The target is the phage protein Gp19/Gp15/Gp42 from Nocardia, or possibly one domain of it: MAFATVDELEAGWRPLSQAEKDRATVLLDDAAWWLKVWFKEFGDLEALAAADEELAKGLQILSRNMVRRSMTTPVDGAGQVQQSLGPMTSTIAFRNPDGNLFVYEAERDAILTLLGVNTSGAVSMTGPGL

The starting design is a 63-residue minibinder: DFFFEDIENEEDLLDYLDYLVEDLPDNEEFRRFIEELKEYLFEDMNIEDVRFWAITLYRLFRQ

The target's site is largely helical. A nonpolar patch around Gly58, Ile61, Ala110 and Leu114 is bordered by charged residues, including Glu54, Arg64 and Asp109, with Tyr104 on a strand and Ser90 in a loop. The binder meets it with its second and third helices. All structures and outcomes here are computed predictions, not measurements. Each round alters the working design, the best so far, and substituted residues are always the binder's.

What does Asn27 to Asp do to binding? It is predicted to weaken it. This loop asparagine has no steady contact with the target, yet with aspartate the binder cannot be placed confidently. Extra negative charge may be unwelcome, but the contacts offer no explanation. Asn27 stays.

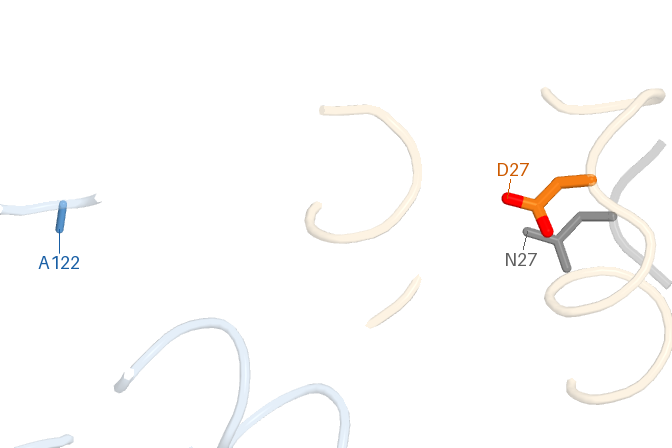
Asn27 to Asp near the target's Ala122, with the old side chain gray, the new one orange and the target blue. Throughout, dashed lines are the polar contacts of just the one model drawn; the discussion ignores those that don't recur across predictions.

Does Leu57 to Val, in the third helix, weaken or strengthen the association? Neither, in the model. Leucine lies against the target's Ala110 and Thr113, while the shorter valine reaches only Ala110. The Thr113 contact seems dispensable, but with nothing gained, Leu57 remains.

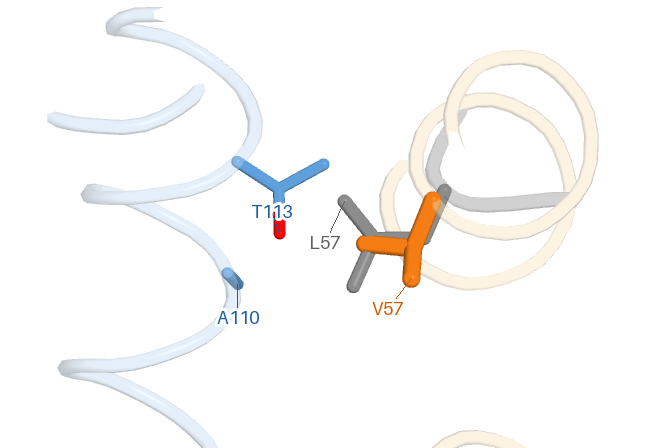
Leu57 to Val, with the target's Ala110 and Thr113.

Does Trp53 to Leu, in the same helix, make a better, worse or equivalent binder? A better one, by prediction. Tryptophan rests on the target's Gly58, Ile61, Ala110 and Ile111, whereas leucine only grazes Ile61 and Ala110. The pose shifts, even bringing the binder's Glu36 near the like-charged target Glu105. Perhaps removing the bulky ring lets the whole helix sit more comfortably. Leu53 enters the working design.

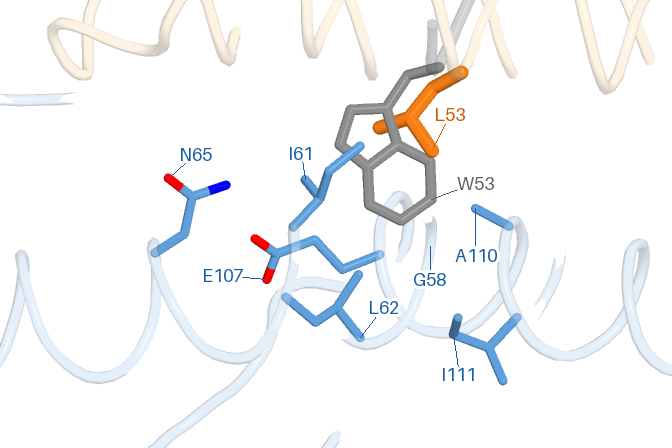
Trp53 to Leu, with target residues including Gly58, Ile61, Ala110 and Ile111.

Does binding get worse or better with Glu29 to His, in the second helix? The prediction says worse. Glutamate rests against the target's Ser120 and hydrogen-bonds to it, backbone included. Histidine instead leans on and hydrogen-bonds to the target's Asp109. The pose moves and the binder's Tyr40 leaves the target's Glu107, so the new bond apparently fails to repay what is lost. Glu29 stays.

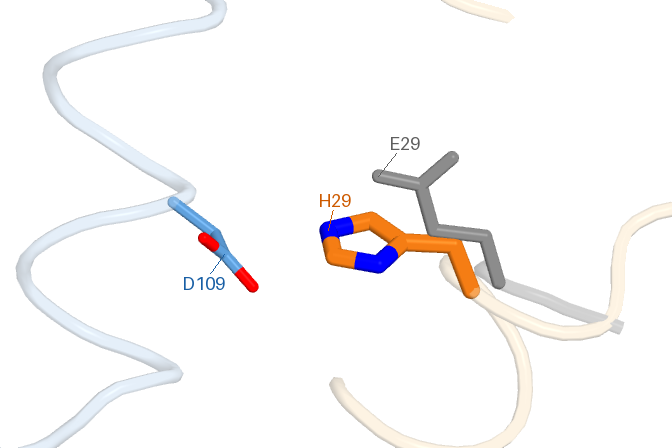
Glu29 to His beside the target's Asp109, with the old binder laid onto the new pose.

Is a variant with Asn46 to Val and Asp49 to Thr worse than the working design? Yes, it is predicted to be far worse, with no reliable pose. Asn46, in a loop, brushes the target's Gly12. Asp49, in the third helix, sits on the target's Ile61 and forms a salt bridge with Arg64, which neutral threonine cannot do. That loss is a plausible cause, though the substitutions are not tested separately. Both are discarded.

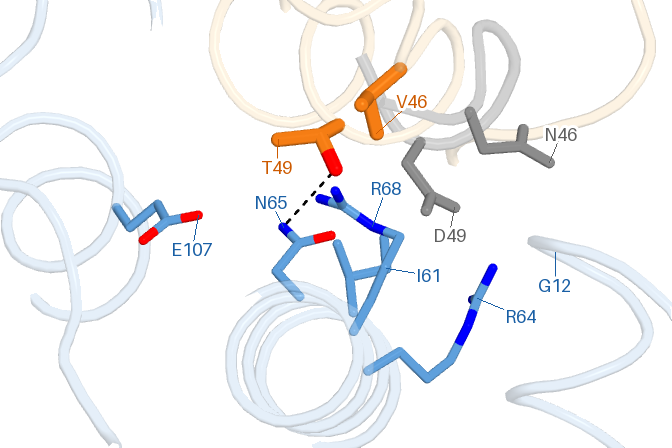
Asn46 to Val and Asp49 to Thr, with target residues including Gly12, Ile61 and Arg64.

What follows from Glu43 to Gln together with Leu57 to Phe? Predicted binding weakens. Glu43, in the second helix, has a backbone hydrogen bond with the target's Arg68, hydrogen-bonds to Tyr104 and touches Met88. Glutamine merely skims the target's Gln83 and Pro87. Phe57 keeps the target's Thr113 but trades Ala110 for Asp109, an unlikely partner for a nonpolar ring. Either change could be responsible, and neither is kept.

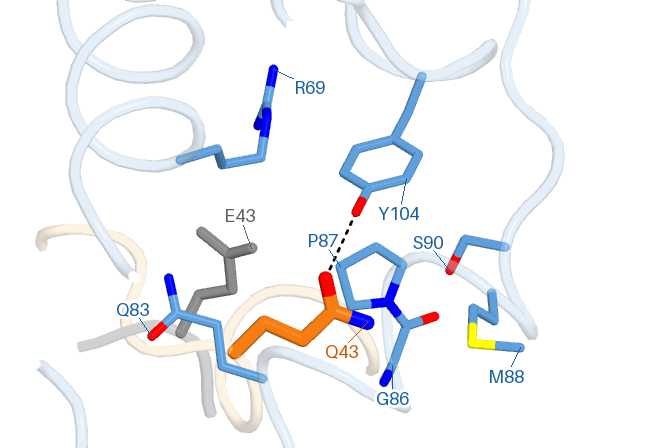
Glu43 to Gln, with target residues including Gln83, Pro87, Met88 and Tyr104.

Do Leu24 to Asn and Tyr40 to Ile weaken or strengthen the association? The model suggests they do neither. Loop position 24 has no steady target contact in either form. In the second helix, isoleucine keeps tyrosine's contacts with the target's Tyr104 and Glu107 but loses Ala106, so an aromatic ring seems optional here. The working design is unchanged.

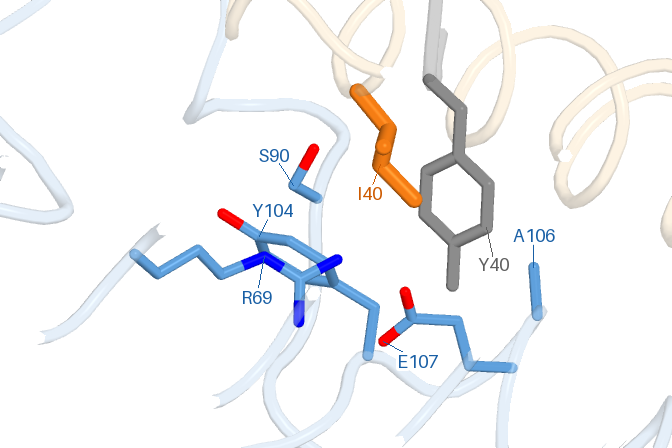
Tyr40 to Ile, with target residues including Tyr104, Ala106 and Glu107.

Is the binder better, worse or equivalent with Arg62 to Phe, near the end of the third helix? It is computed to be better. Neither side chain steadily touches the target, so the effect is presumably indirect. The binder's Phe33, Glu39 and Met45 gain contacts with the target's Asp109, Pro87 and Asn65 respectively. Meanwhile its Leu57 and Leu60 leave the target's Thr113, and Leu57 also leaves Ala110. Phe62 is carried forward.

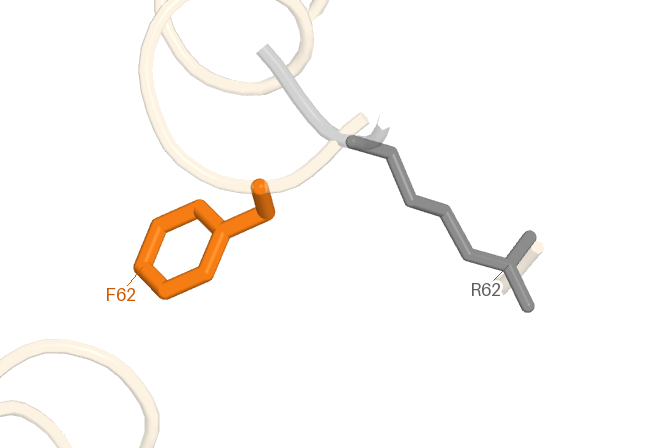
Arg62 to Phe, with no target residue close enough to draw.

Does binding get worse or better with Phe52 to Glu, in the third helix? Far worse, the prediction indicates. The ring lies across the target's Lys57, Gly58, Ile61 and Leu114, and with glutamate no confident placement emerges. Burying a charge on this mostly nonpolar surface is probably costly, even with a lysine nearby. Phe52 stays.

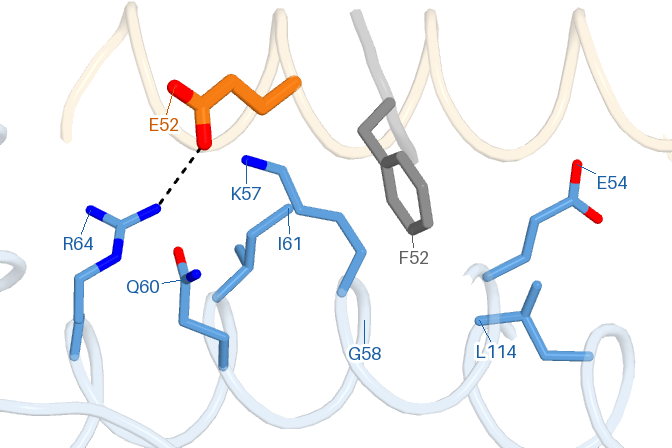
Phe52 to Glu, with target residues including Lys57, Gly58, Ile61 and Leu114.

Is Glu39 to Val, in the second helix, worse than the working design? No, it is predicted to be about equivalent. Glutamate touches the target's Pro87 and Met88 and hydrogen-bonds to the Met88 backbone. Valine offers only nonpolar contact with Met88, which appears to serve about as well. Glu39 is retained.

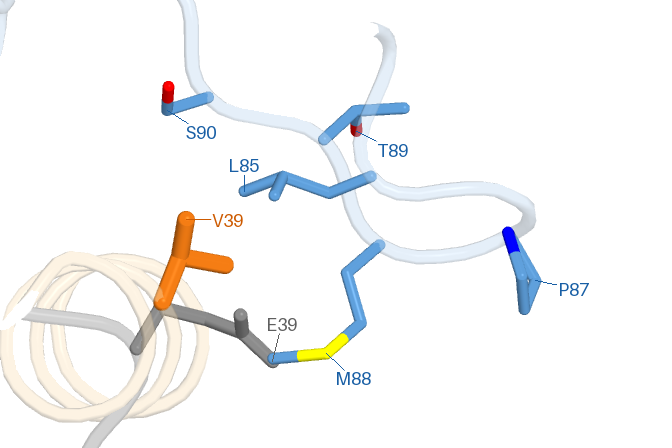
Glu39 to Val, with the target's loop around Pro87 and Met88.

What consequence do Glu43 to Tyr and Leu53 to Tyr have? Modelled binding becomes much weaker. Tyr43 settles on the target's Met88, giving up the hydrogen bonds with Arg68 and Tyr104. Tyr53 presses on the target's Ile61 and Ala110, where leucine only brushes Glu107 and Ala110. This echoes both the earlier loss of Glu43 and the bulk of Trp53, but the blame cannot be divided. Neither is adopted.

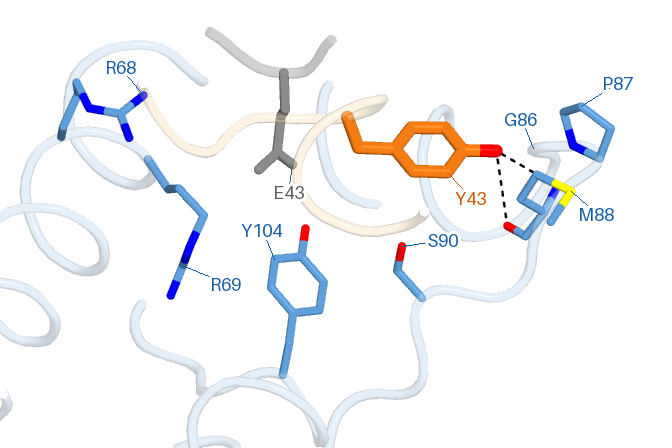
Glu43 to Tyr, with target residues including Arg68, Met88 and Tyr104.

Does Glu36 to Ile, in the second helix, weaken or strengthen the association? It weakens it in the model. Glutamate hydrogen-bonds to the backbone of the target's Glu105 and Ala106, while isoleucine cannot, and only grazes Ser90 and Ala106. The pose shifts, and the binder's Phe33 loses the target's Ala106 and Asp109. A polar side chain may help position this helix. Glu36 stays.

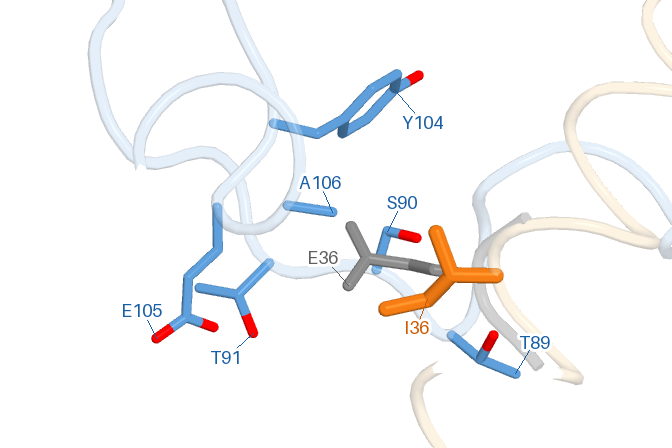
Glu36 to Ile, with target residues including Ser90, Glu105 and Ala106.

Do Asp44 to Lys and Leu60 to Phe give a better, worse or equivalent binder? A far worse one, by prediction. Loop position 44 exchanges a slight contact with the target's Arg68 for one with Gly12. In the third helix, Phe60 spreads beyond leucine's partner, the target's Thr119, onto Asp109, Thr113 and Asn118. Elsewhere, the binder's Asn46 and Asp49 lose hydrogen bonds to the target's Gly12 and Asn65. Either the ring or a positive charge near Arg68 could be the disturbance. Both are dropped.

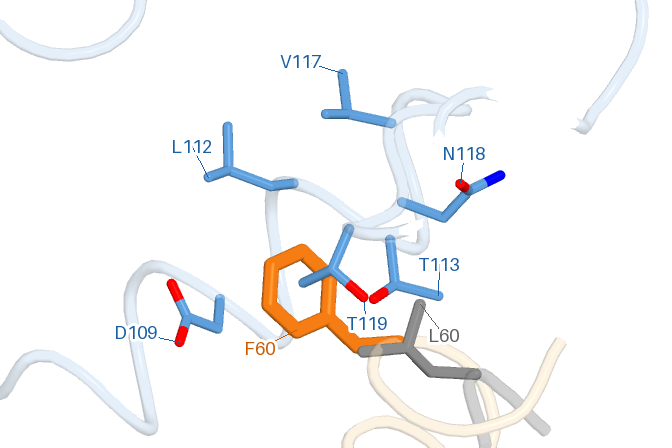
Leu60 to Phe, with target residues including Asp109, Thr113, Asn118 and Thr119.

Does binding get worse or better with Thr56 to Leu and Leu60 to Lys, both in the third helix? It is expected to get better. Leu56 gives up the target's Thr113 but keeps Ala110 and Leu114, suitable partners for a nonpolar side chain. Lys60 forms a salt bridge with the target's Asp109 and hydrogen-bonds to Thr119. Both look well matched, though neither can be credited alone. The pair joins the working design.

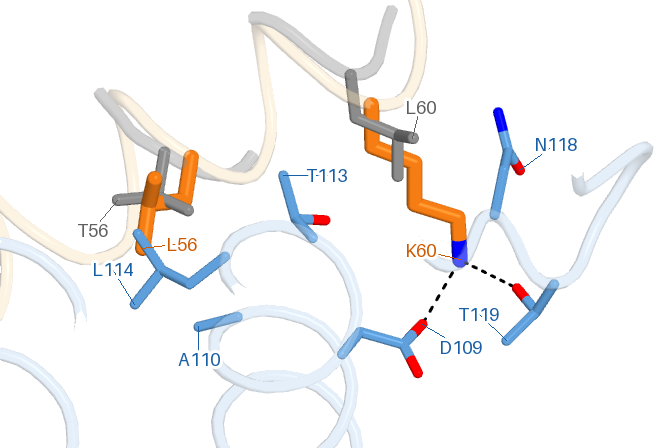
Thr56 to Leu and Leu60 to Lys, with target residues including Asp109, Ala110, Leu114 and Thr119.

Is Leu56 to Phe worse than the working design? Yes, far worse in the prediction. The ring keeps the target's Ala110 and Leu114 and adds Glu54 and Thr113, but the binder's Asn46 loses its hydrogen bond to the backbone of the target's Gly12. Phenylalanine may be too large to fit without disturbing the rest of the interface. Leu56 stays.

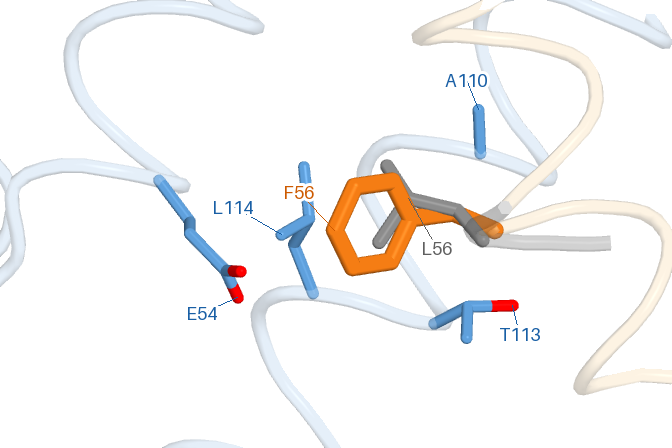
Leu56 to Phe, with the target's Glu54, Ala110, Thr113 and Leu114.

What does Phe33 to Leu, in the second helix, do to binding? Predicted binding is essentially unchanged. Leucine preserves the contacts with the target's Glu105 and Ala106 and loses Asp109, suggesting that a smaller nonpolar side chain suffices. Phe33 remains.

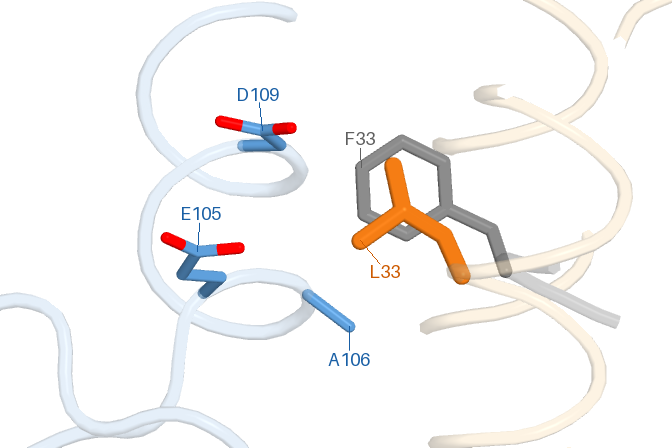
Phe33 to Leu, with the target's Glu105, Ala106 and Asp109.

Does Asp44 to Gly weaken or strengthen the association? It strengthens it in the model. Both residues only brush the target's Arg68, and the binder's Glu36 actually loses its hold on the target's Ala106, so contacts do not explain the gain. Glycine may let the loop between the second and third helices turn more easily. Gly44 is adopted.

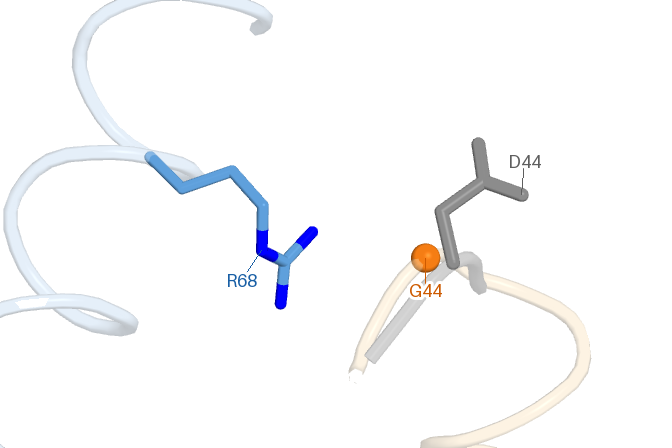
Asp44 to Gly, with the target's Arg68.

Does Leu20 to Gln, in the first helix, make a better, worse or equivalent binder? A much worse one, as computed. Neither residue has a steady target contact, yet the binder's Asp49 loses its hydrogen bond to the target's Asn65. Leucine may support the binder's own core, which polar glutamine would unsettle. Leu20 stays.

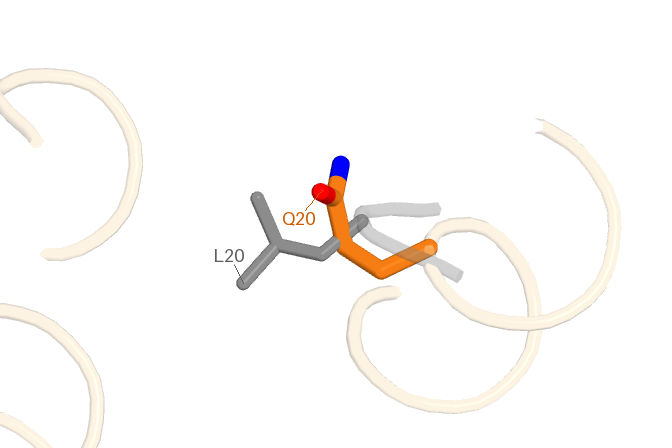
Leu20 to Gln, with no target residue close enough to draw.

The best design combines Asp44 to Gly, Trp53 to Leu, Thr56 to Leu, Leu60 to Lys and Arg62 to Phe. It has a confidently modelled interface and is predicted to bind far better than the start: DFFFEDIENEEDLLDYLDYLVEDLPDNEEFRRFIEELKEYLFEGMNIEDVRFLAILLYRKFFQ

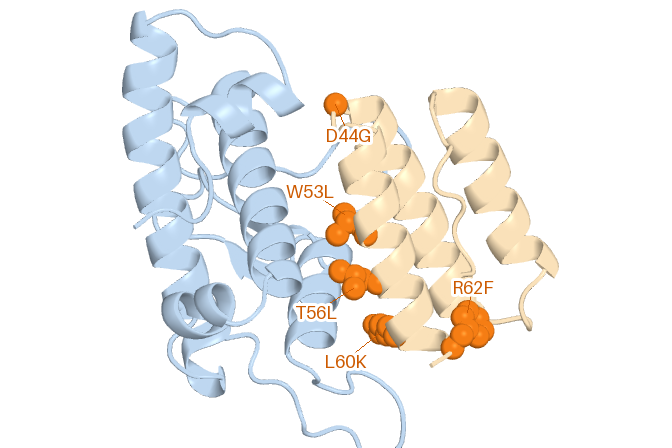
The whole final complex, with the target pale blue, the binder pale orange and side chains that differ from the start as orange spheres.

The predictions favor a binder whose third helix covers the target's nonpolar patch without crowding it. That means a large nonpolar side chain, Phe52, over the target's Gly58, Ile61 and Leu114, with medium-sized leucines at binder positions 53 and 56. Complementary charges surround them: the binder's Asp49, Arg59 and Lys60 pair with the target's Arg64, Glu54 and Asp109, although none of these pairings is tested alone.

In the second helix, the predictions favor keeping glutamate at 29, 36 and, less certainly, 43, while 33, 39 and 40 appear to accept aliphatic replacements. Positions with little or no target contact matter too, with Leu20, Asn27, Gly44 and Phe62 preferred. The substitutions to avoid are a negative charge at 52, bulky rings at 53 or 56, and a polar residue at 20. On this target, a larger side chain that touches more often makes for weaker predicted binding.